The starting design is a 115-residue nanobody modelled against the RWD domain of ifkC, a probable serine/threonine-protein kinase from Dictyostelium discoideum. All structures and binding changes described here are computed predictions, not laboratory measurements.

Target sequence: MELEALQAIFNDEFITMDPIIINRNMDTIIEGIKPIRESARFRITIKPYVGDDEKCFVSIYLVVGFPEKYPVVLPSIQVLVNKGLPQKKAIELEEKLIRESQGKIGNIMIFDLCEIAKDFLNEN

Starting nanobody: QLQLVESGGGLVQAGGSMRLSCAASRNADIAYSGWHRQAPGKQRELVAKIINGGTKYADSVKGRFTISRDNTKNTVYLQMNSLKVEDTAVYYCAAYPKGPSPLYWGQGTQVTVSS

Co-folded model of the target and the binder:
């Protein structure tokens, strides 16, 4: 449901990626290391608000991983620079998105996080 | 539940104009509005969208089609000018309300462009 909406909304800016699966034999795993099993992983290209004919000098990739219990469990969120944004600002954006996601636990949230990212790019 | 009803489709000659309407069943704070189309034997494709106050168009329709929204009527429009035979398709509107919500689709309206 949420993935289908994101695919339709973002179209060619939505790219499916392979889920991260770290599956360990629990009998041989060092205590404190948890298995990771994602149900989905994808990338969305985020740009500031621009008209269709305007040049875009800044963009980032929002890389998202869904754990099996998402949205009850927080998603994995990374911000990667595509162009124009200093790495320091990308780190600030990533930290902001992680903080915002905590207040949205239990609800689908990715479109809202994309909007927050877009607003951030418009201001910086 | 949000219901979307498309209207305005039909037969038009190449070079002509047509306006599609997509009326929403209730006043909702809409974060995404889009027009998509599906031609026979092809996959559904984006035509135009309004997202975060901006508009985007497929390359094949830039300069000919205009998407707009009238909030007082809860209606999204697609103005289609300089129509070509290859614009023939079923046109679907889509809307995504703010908050946790599914993407809503209309039933589709046929547009047929004759040469």
């Amino acid at each position: 449901m949420e993935l289908e909406a994101l695919q339709a909304i973002f179209n060619d800016e939505f790219i499916t990626m392979d889920p991260i699966i770290i599956n360990r034999n629990m009998d041989t795993i060092i205590e404190g290391i948890k298995p990771i099993r994602e149900s989905a992983r994808f990338r969305i290209t985020i740009k500031p608000y621009v008209g269709d004919d305007e040049k875009c000098f800044v963009s980032i990739y929002l890389v998202v991983g869904f754990p099996e219990k998402y949205p009850v469990v927080l998603p994995s969120i990374q911000v990667l620079v595509n162009k124009g944004l200093p790495q320091k600002k990308a780190i600030e954006l990533e930290e902001k998105l992680i903080r915002e996601s905590q207040g949205k636990i239990g609800n689908i949230m990715i479109f809202d996080l994309c909007e927050i990212a877009k607003d951030f790019l418009n201001e910086n | 539940q949000l219901q979307l009803v498309e209207s305005g489709g039909g037969l038009v000659q190449a070079g002509g104009s047509m306006r599609l309407s997509c009326a929403a069943s209730r006043n909702a704070d809409i974060a995404y509005s889009g027009w998509h189309r599906q031609a026979p034997g092809k996959q559904r494709e984006l035509v135009a969208k309004i997202i975060n106050g901006g508009t985007k168009y497929a390359d094949s329709v830039k300069g000919r089609f205009t998407i707009s929204r009238d909030n007082t009527k809860n209606t999204v429009y697609l103005q289609m000018n300089s129509l070509k035979v290859e614009d023939t398709a079923v046109y679907y509107c889509a809307a995504y309300p703010k908050g946790p919500s599914p993407l809503y689709w209309g039933q589709g309206t046929q547009v047929t462009v004759s040469s």

Residues are numbered sequentially along each chain, not by an antibody scheme. The binder sits on a largely helical surface, with its Ala31, Ile51 and Tyr96 gathered around target Phe111. Binder Tyr32 and Tyr96 cover target Ile9, whose backbone accepts a hydrogen bond from binder Lys49. Binder Asn52 lies against target Lys118, while binder Leu103 and Trp105 rest on target Ala5 and Ala8, respectively. This design is the first lead, and each mutant is built from, and compared with, the current lead.

## Mutant 1: K98R and S101R

Honestly, the K98R/S101R mutant looks like a large step backward in predicted binding. In the lead's CDR3, Lys98 has no lasting contact and Ser101 only grazes target Ile108. With both arginines present, the binder cannot be placed reliably, so no new contacts are available to assign blame.

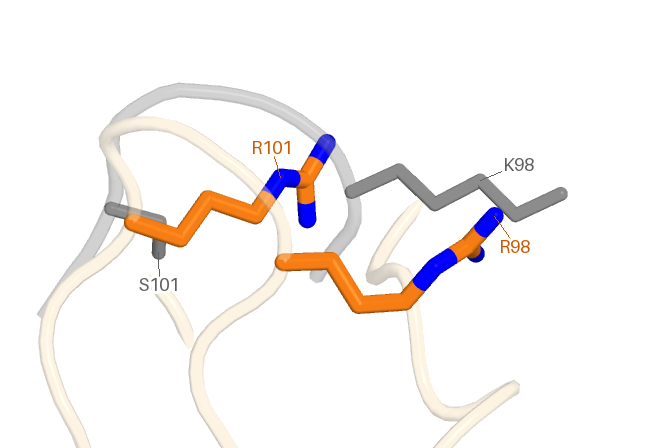
K98R and S101R, with the old binder overlaid on the new pose, old side chains gray and new ones orange; target residues, blue elsewhere, are too distant to draw. The close-ups each come from a single predicted structure, whose polar contacts are dashed; only those that persist from model to model count as bonds in the text.

## Mutant 2: G54E

The binder is altered by G54E, and its predicted grip loosens sharply. Gly54, in CDR2, just brushes target Tyr49, and the glutamate version finds no dependable binding position. The mutation adds charge and restricts the backbone, but the contacts do not show whether either matters.

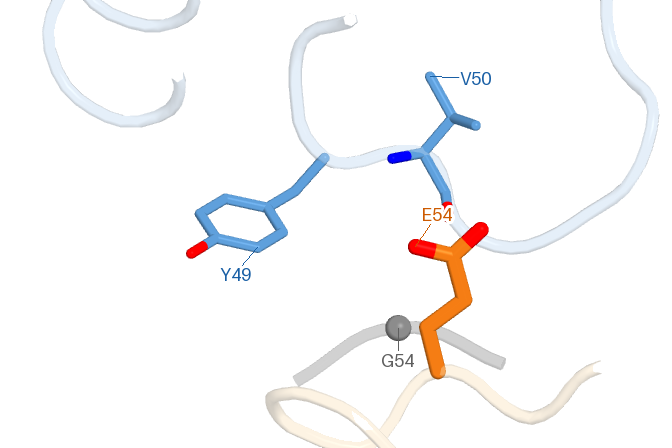
G54E with target Tyr49 and Val50.

## Mutant 3: S101R

After S101R alone, the binder is predicted to hold the target far more loosely than the current lead does. Serine's glancing contact with target Ile108 gives way to an uncertain placement of the whole binder. On this background, Arg101 is enough to do the damage without K98R.

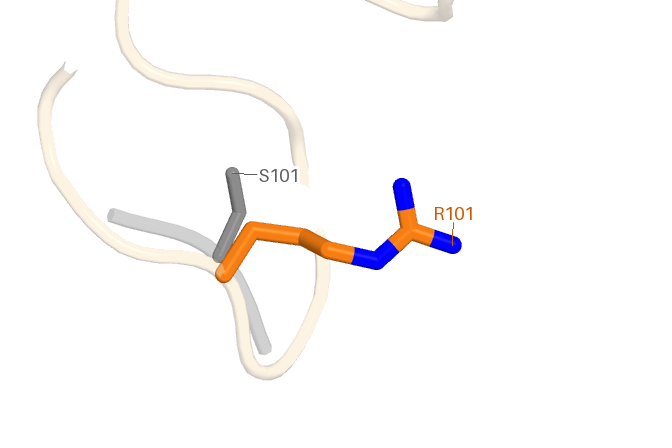
S101R, with no target residue near enough to draw.

## Mutant 4: N52W and S101R

Together, N52W and S101R increase the binder's predicted affinity. Where Asn52 meets only target Lys118, Trp52 spreads across Phe10, Phe111, Cys114, Glu115 and Lys118, and hydrogen bonds to Glu115. Its broad indole plausibly suits this mixture of aromatic rings and long side-chain stems.

Binder Arg101 still only skims target Ile108. Since N52W is all that separates this mutant from the previous one, the gain points to tryptophan. Both mutations carry forward into the new lead.

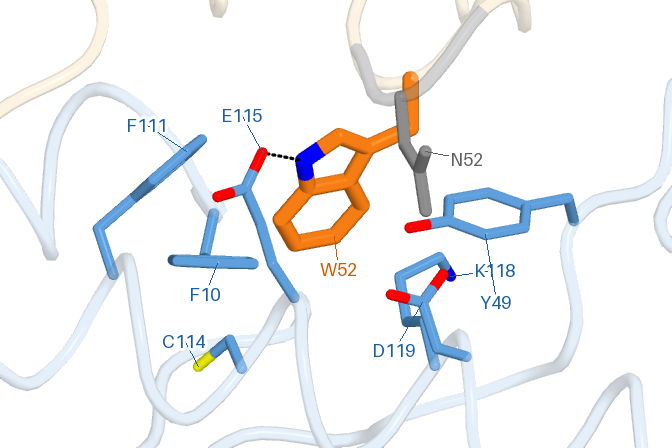
N52W among target Phe10, Tyr49, Phe111, Cys114, Glu115, Lys118 and Asp119.

## Mutant 5: L103I

The L103I mutant looks like a major setback in the prediction. Leu103, in CDR3, rests on target Ala5, whereas the isoleucine version has no trustworthy pose. Isoleucine is equally hydrophobic but branches nearer the backbone, so shape may be the problem.

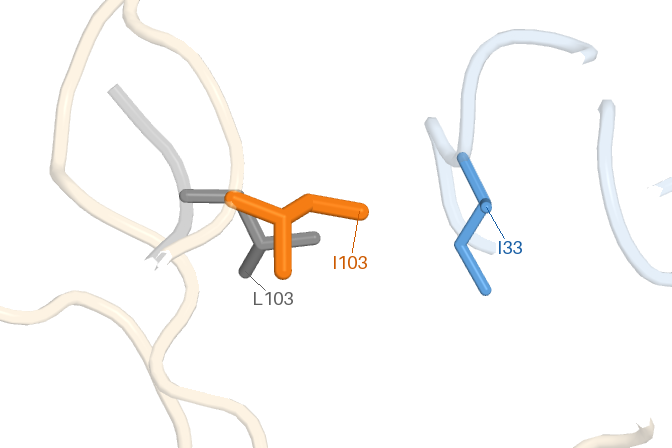
L103I with target Ile33, the old binder overlaid on the new pose.

## Mutant 6: G54E with Trp52 and Arg101

The current lead is altered by G54E, which tightens its predicted grip. Gly54 has no stable partner here, but Glu54 lies against target Tyr49 and forms a salt bridge with target Lys118. Binder Tyr32 also reaches target Phe111.

The same mutation hurts the starting design, so context matters: perhaps Trp52 seats CDR2 where glutamate can meet the lysine. Glu54 joins the lead.

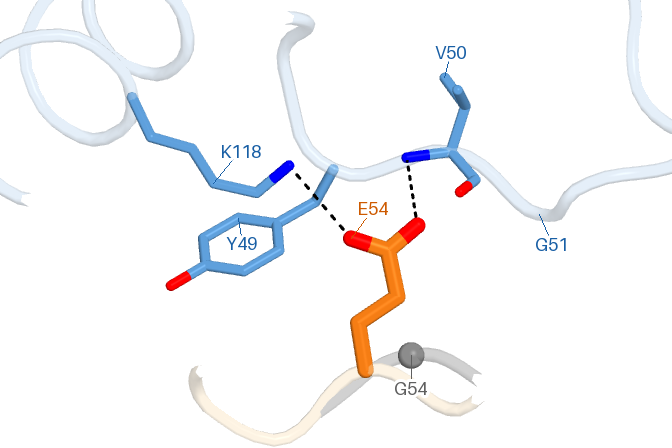
G54E with target Tyr49, Val50, Gly51 and Lys118.

## Mutant 7: I51L

After I51L, the binder is expected to hold on about as tightly as the current lead. Leu51 keeps isoleucine's contacts with target Phe10 and Phe111 and adds Ile9. Elsewhere, hydrogen bonds appear while some packing is lost. Either hydrophobic side chain seems to serve, and the lead keeps Ile51.

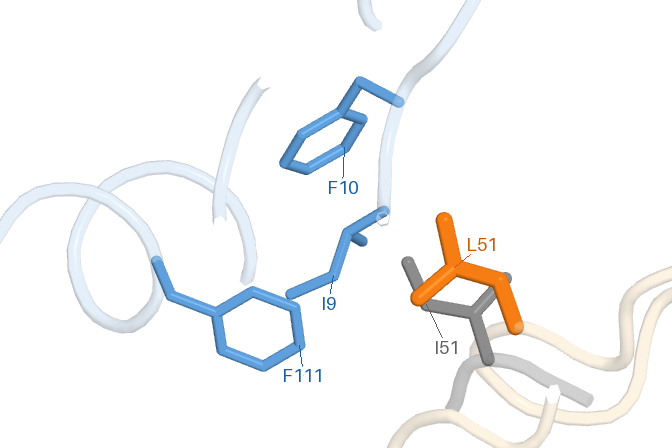
I51L with target Ile9, Phe10 and Phe111.

## Mutant 8: W52H and L103I

Combining W52H with L103I greatly decreases predicted affinity. In the lead, Trp52 covers the target patch around Phe111, and Leu103 touches target Ala5 and Ile9. The mutant settles into no convincing arrangement. L103I is already damaging on an earlier lead, so histidine's share cannot be separated out.

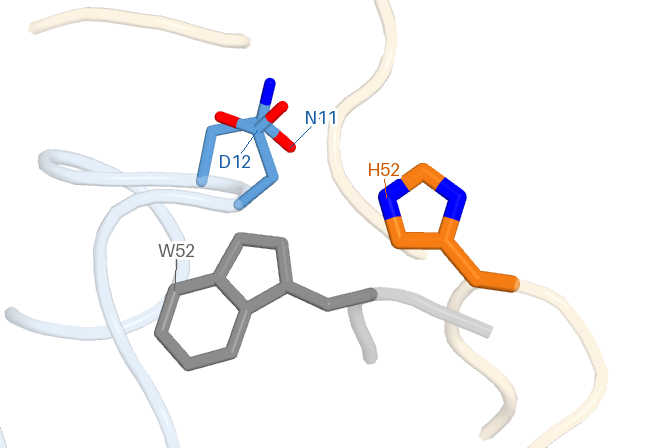
W52H with target Asn11 and Asp12, the old binder overlaid on the new pose.

## Mutant 9: A31P and E54S

Honestly, the A31P/E54S mutant looks like a wash for predicted binding. Pro31 touches target Phe111, as alanine does. Ser54 gives up glutamate's contacts with target Tyr49 and Lys118 for a hydrogen bond to the backbone of target Val50. A flat result can mean two neutral mutations or two that cancel. The lead is unchanged.

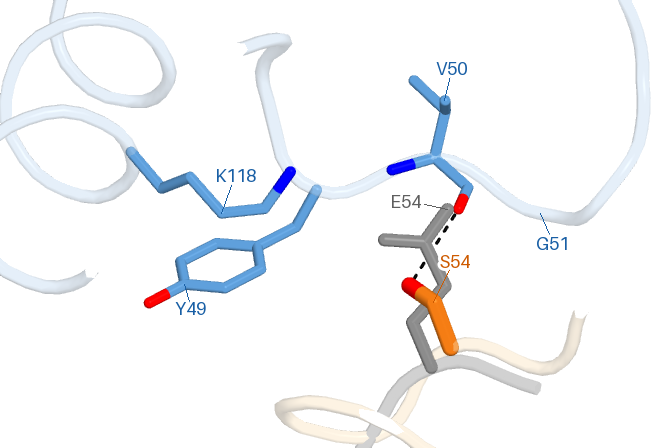
E54S with target Tyr49, Val50, Gly51 and Lys118.

## Mutant 10: W52F

Altering the binder by W52F loosens its modelled grip. Phe52 meets the same target residues as Trp52, namely Phe10, Phe111, Cys114, Glu115 and Lys118, so the partners alone do not explain the loss. The smaller ring probably covers them less completely.

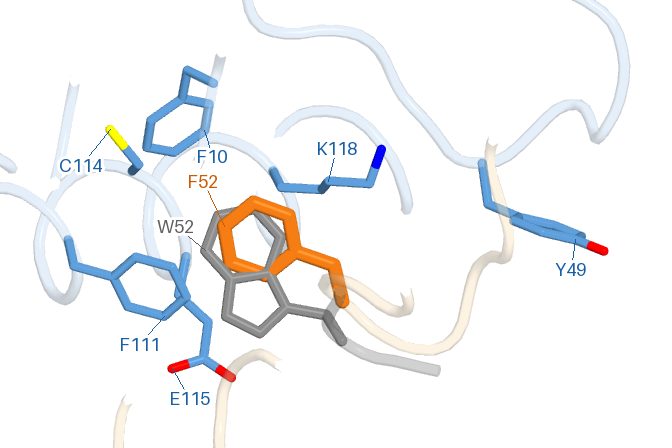
W52F among target Phe10, Tyr49, Phe111, Cys114, Glu115 and Lys118.

## Mutant 11: W52S

After W52S, the predicted hold is far weaker than the current lead's. Ser52 touches target Tyr49 and hydrogen bonds to Glu115, but tryptophan's broad packing is gone. Binder Ile51 also loses target Phe10, and Glu54 loses its salt bridge. This suggests that the large ring supports its neighbours in a way a small polar group cannot.

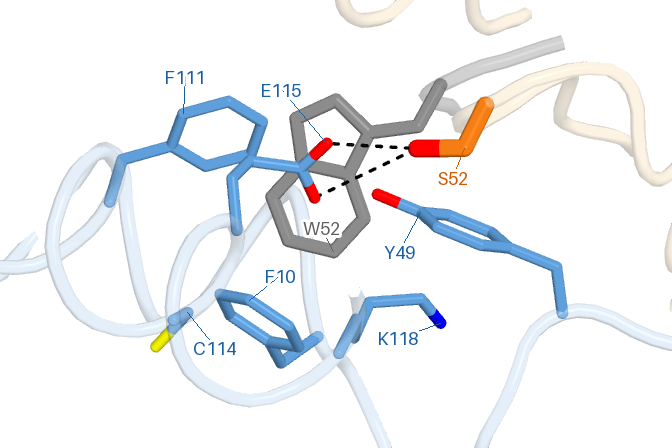
W52S among target Phe10, Tyr49, Phe111, Cys114, Glu115 and Lys118.

## Mutant 12: K56N

The K56N mutant looks level with the current lead in the prediction. Binder Lys56 forms a salt bridge with target Glu13, while Asn56 finds no consistent partner. That bridge seems to add little, which fits the way Lys56 changes neighbours between models. Asparagine is not kept.

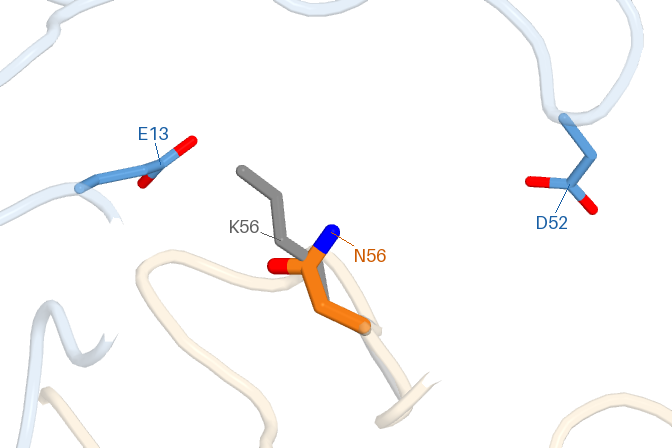
K56N with target Glu13 and Asp52.

## Mutant 13: P100E

The binder is altered by P100E, and its computed grip stays about as it was. Pro100 leans on target Asn107, whereas Glu100 scarcely reaches Ile108. Binder Arg101 now settles against that isoleucine, possibly compensating. The lead retains proline.

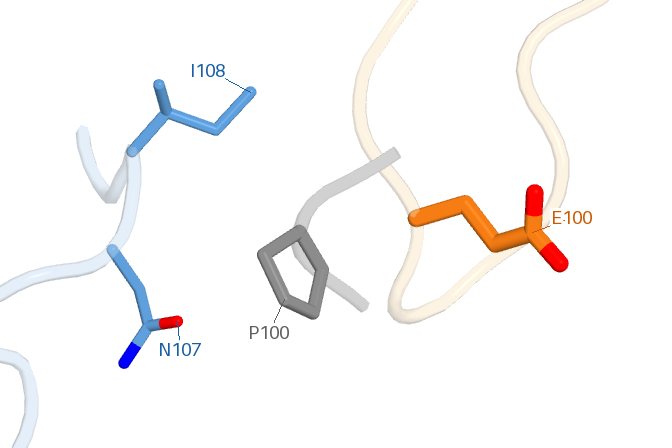
P100E with target Asn107 and Ile108.

## Mutant 14: E54V and R101F

After E54V and R101F, the binder is predicted to hold on about as well as the current lead. Val54 keeps the contact with target Tyr49 but cannot form the Lys118 salt bridge, and Phe101, like arginine, only brushes target Ile108. Binder Trp52 gains contact with Tyr49 and a hydrogen bond to Glu115 on the target. The salt bridge thus appears dispensable in this combination. Neither mutation is kept.

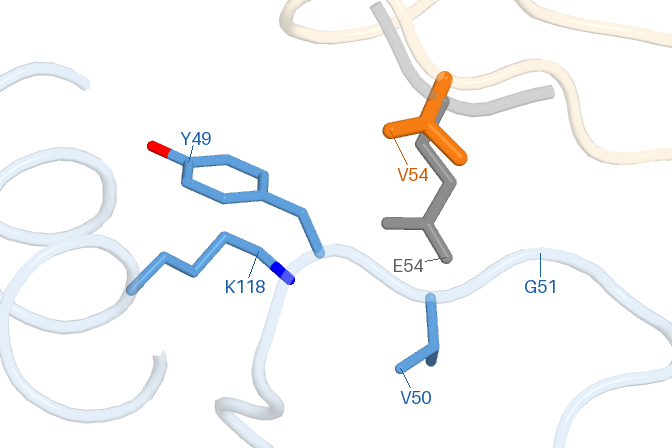
E54V with target Tyr49, Val50, Gly51 and Lys118.

## Mutant 15: K56Y

Within the binder, K56Y leaves predicted affinity essentially unchanged. Tyr56 exchanges lysine's salt bridge with target Glu13 for a hydrogen bond to target Lys118. Binder Arg101 pairs with target Asp112, while Tyr32 and Pro100 lose some packing. New polar contacts need not bring a net gain, and Lys56 stays.

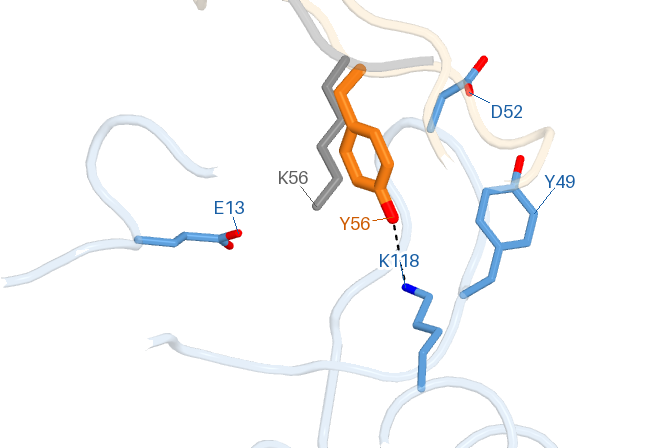
K56Y with target Glu13, Tyr49, Asp52 and Lys118.

## Mutant 16: A31P

On its own, A31P looks like an improvement in predicted binding. Both alanine and proline lie against target Phe111, so no new partner explains it. Proline may fit the ring more snugly or stiffen CDR1 in a useful shape. Mutant 9 differs from this one only by E54S, suggesting that serine there offsets proline's benefit. Pro31 joins the lead.

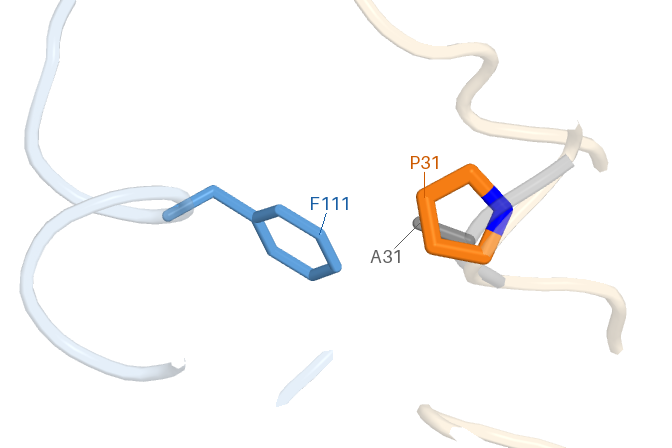
A31P with target Phe111.

## What the target wants

Mutant 16 is the best design overall. It carries A31P, N52W, G54E and S101R, has a confidently modelled interface, and is predicted to bind far better than the start.

Final nanobody: QLQLVESGGGLVQAGGSMRLSCAASRNADIPYSGWHRQAPGKQRELVAKIIWGETKYADSVKGRFTISRDNTKNTVYLQMNSLKVEDTAVYYCAAYPKGPRPLYWGQGTQVTVSS

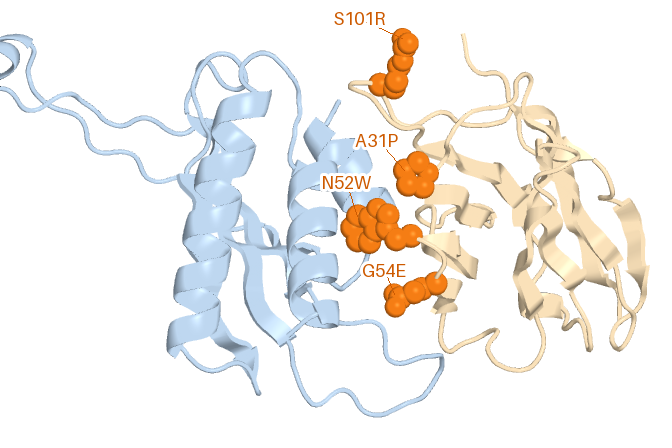
The final complex, with the target pale blue, the binder pale orange and side chains that differ from the start as orange spheres.

The predictions favor hydrophobic coverage of target Ile9, Phe10 and Phe111. Binder position 52 is the clearest case: tryptophan does best, phenylalanine worse and serine far worse. Around it, proline is preferred to alanine at 31, either isoleucine or leucine serves at 51, and Tyr32 and Tyr96 supply aromatic packing, though neither is tested by mutation. Binder Leu103 and Trp105 extend the interface over target Ala5 and Ala8.

At the polar rim, the predictions favor binder Glu54 beside target Tyr49 and Lys118, but only in the background carrying Trp52 and Arg101. The final model also pairs binder Lys62 with target Asp53 and binder Lys98 with target Glu115. Binder positions 56 and 100 tolerate the replacements tried, and Arg101 comes along without evidence of any benefit of its own.

The predictions argue against shrinking Trp52, replacing Leu103 with isoleucine, or adding Glu54 or Arg101 before the central packing is in place.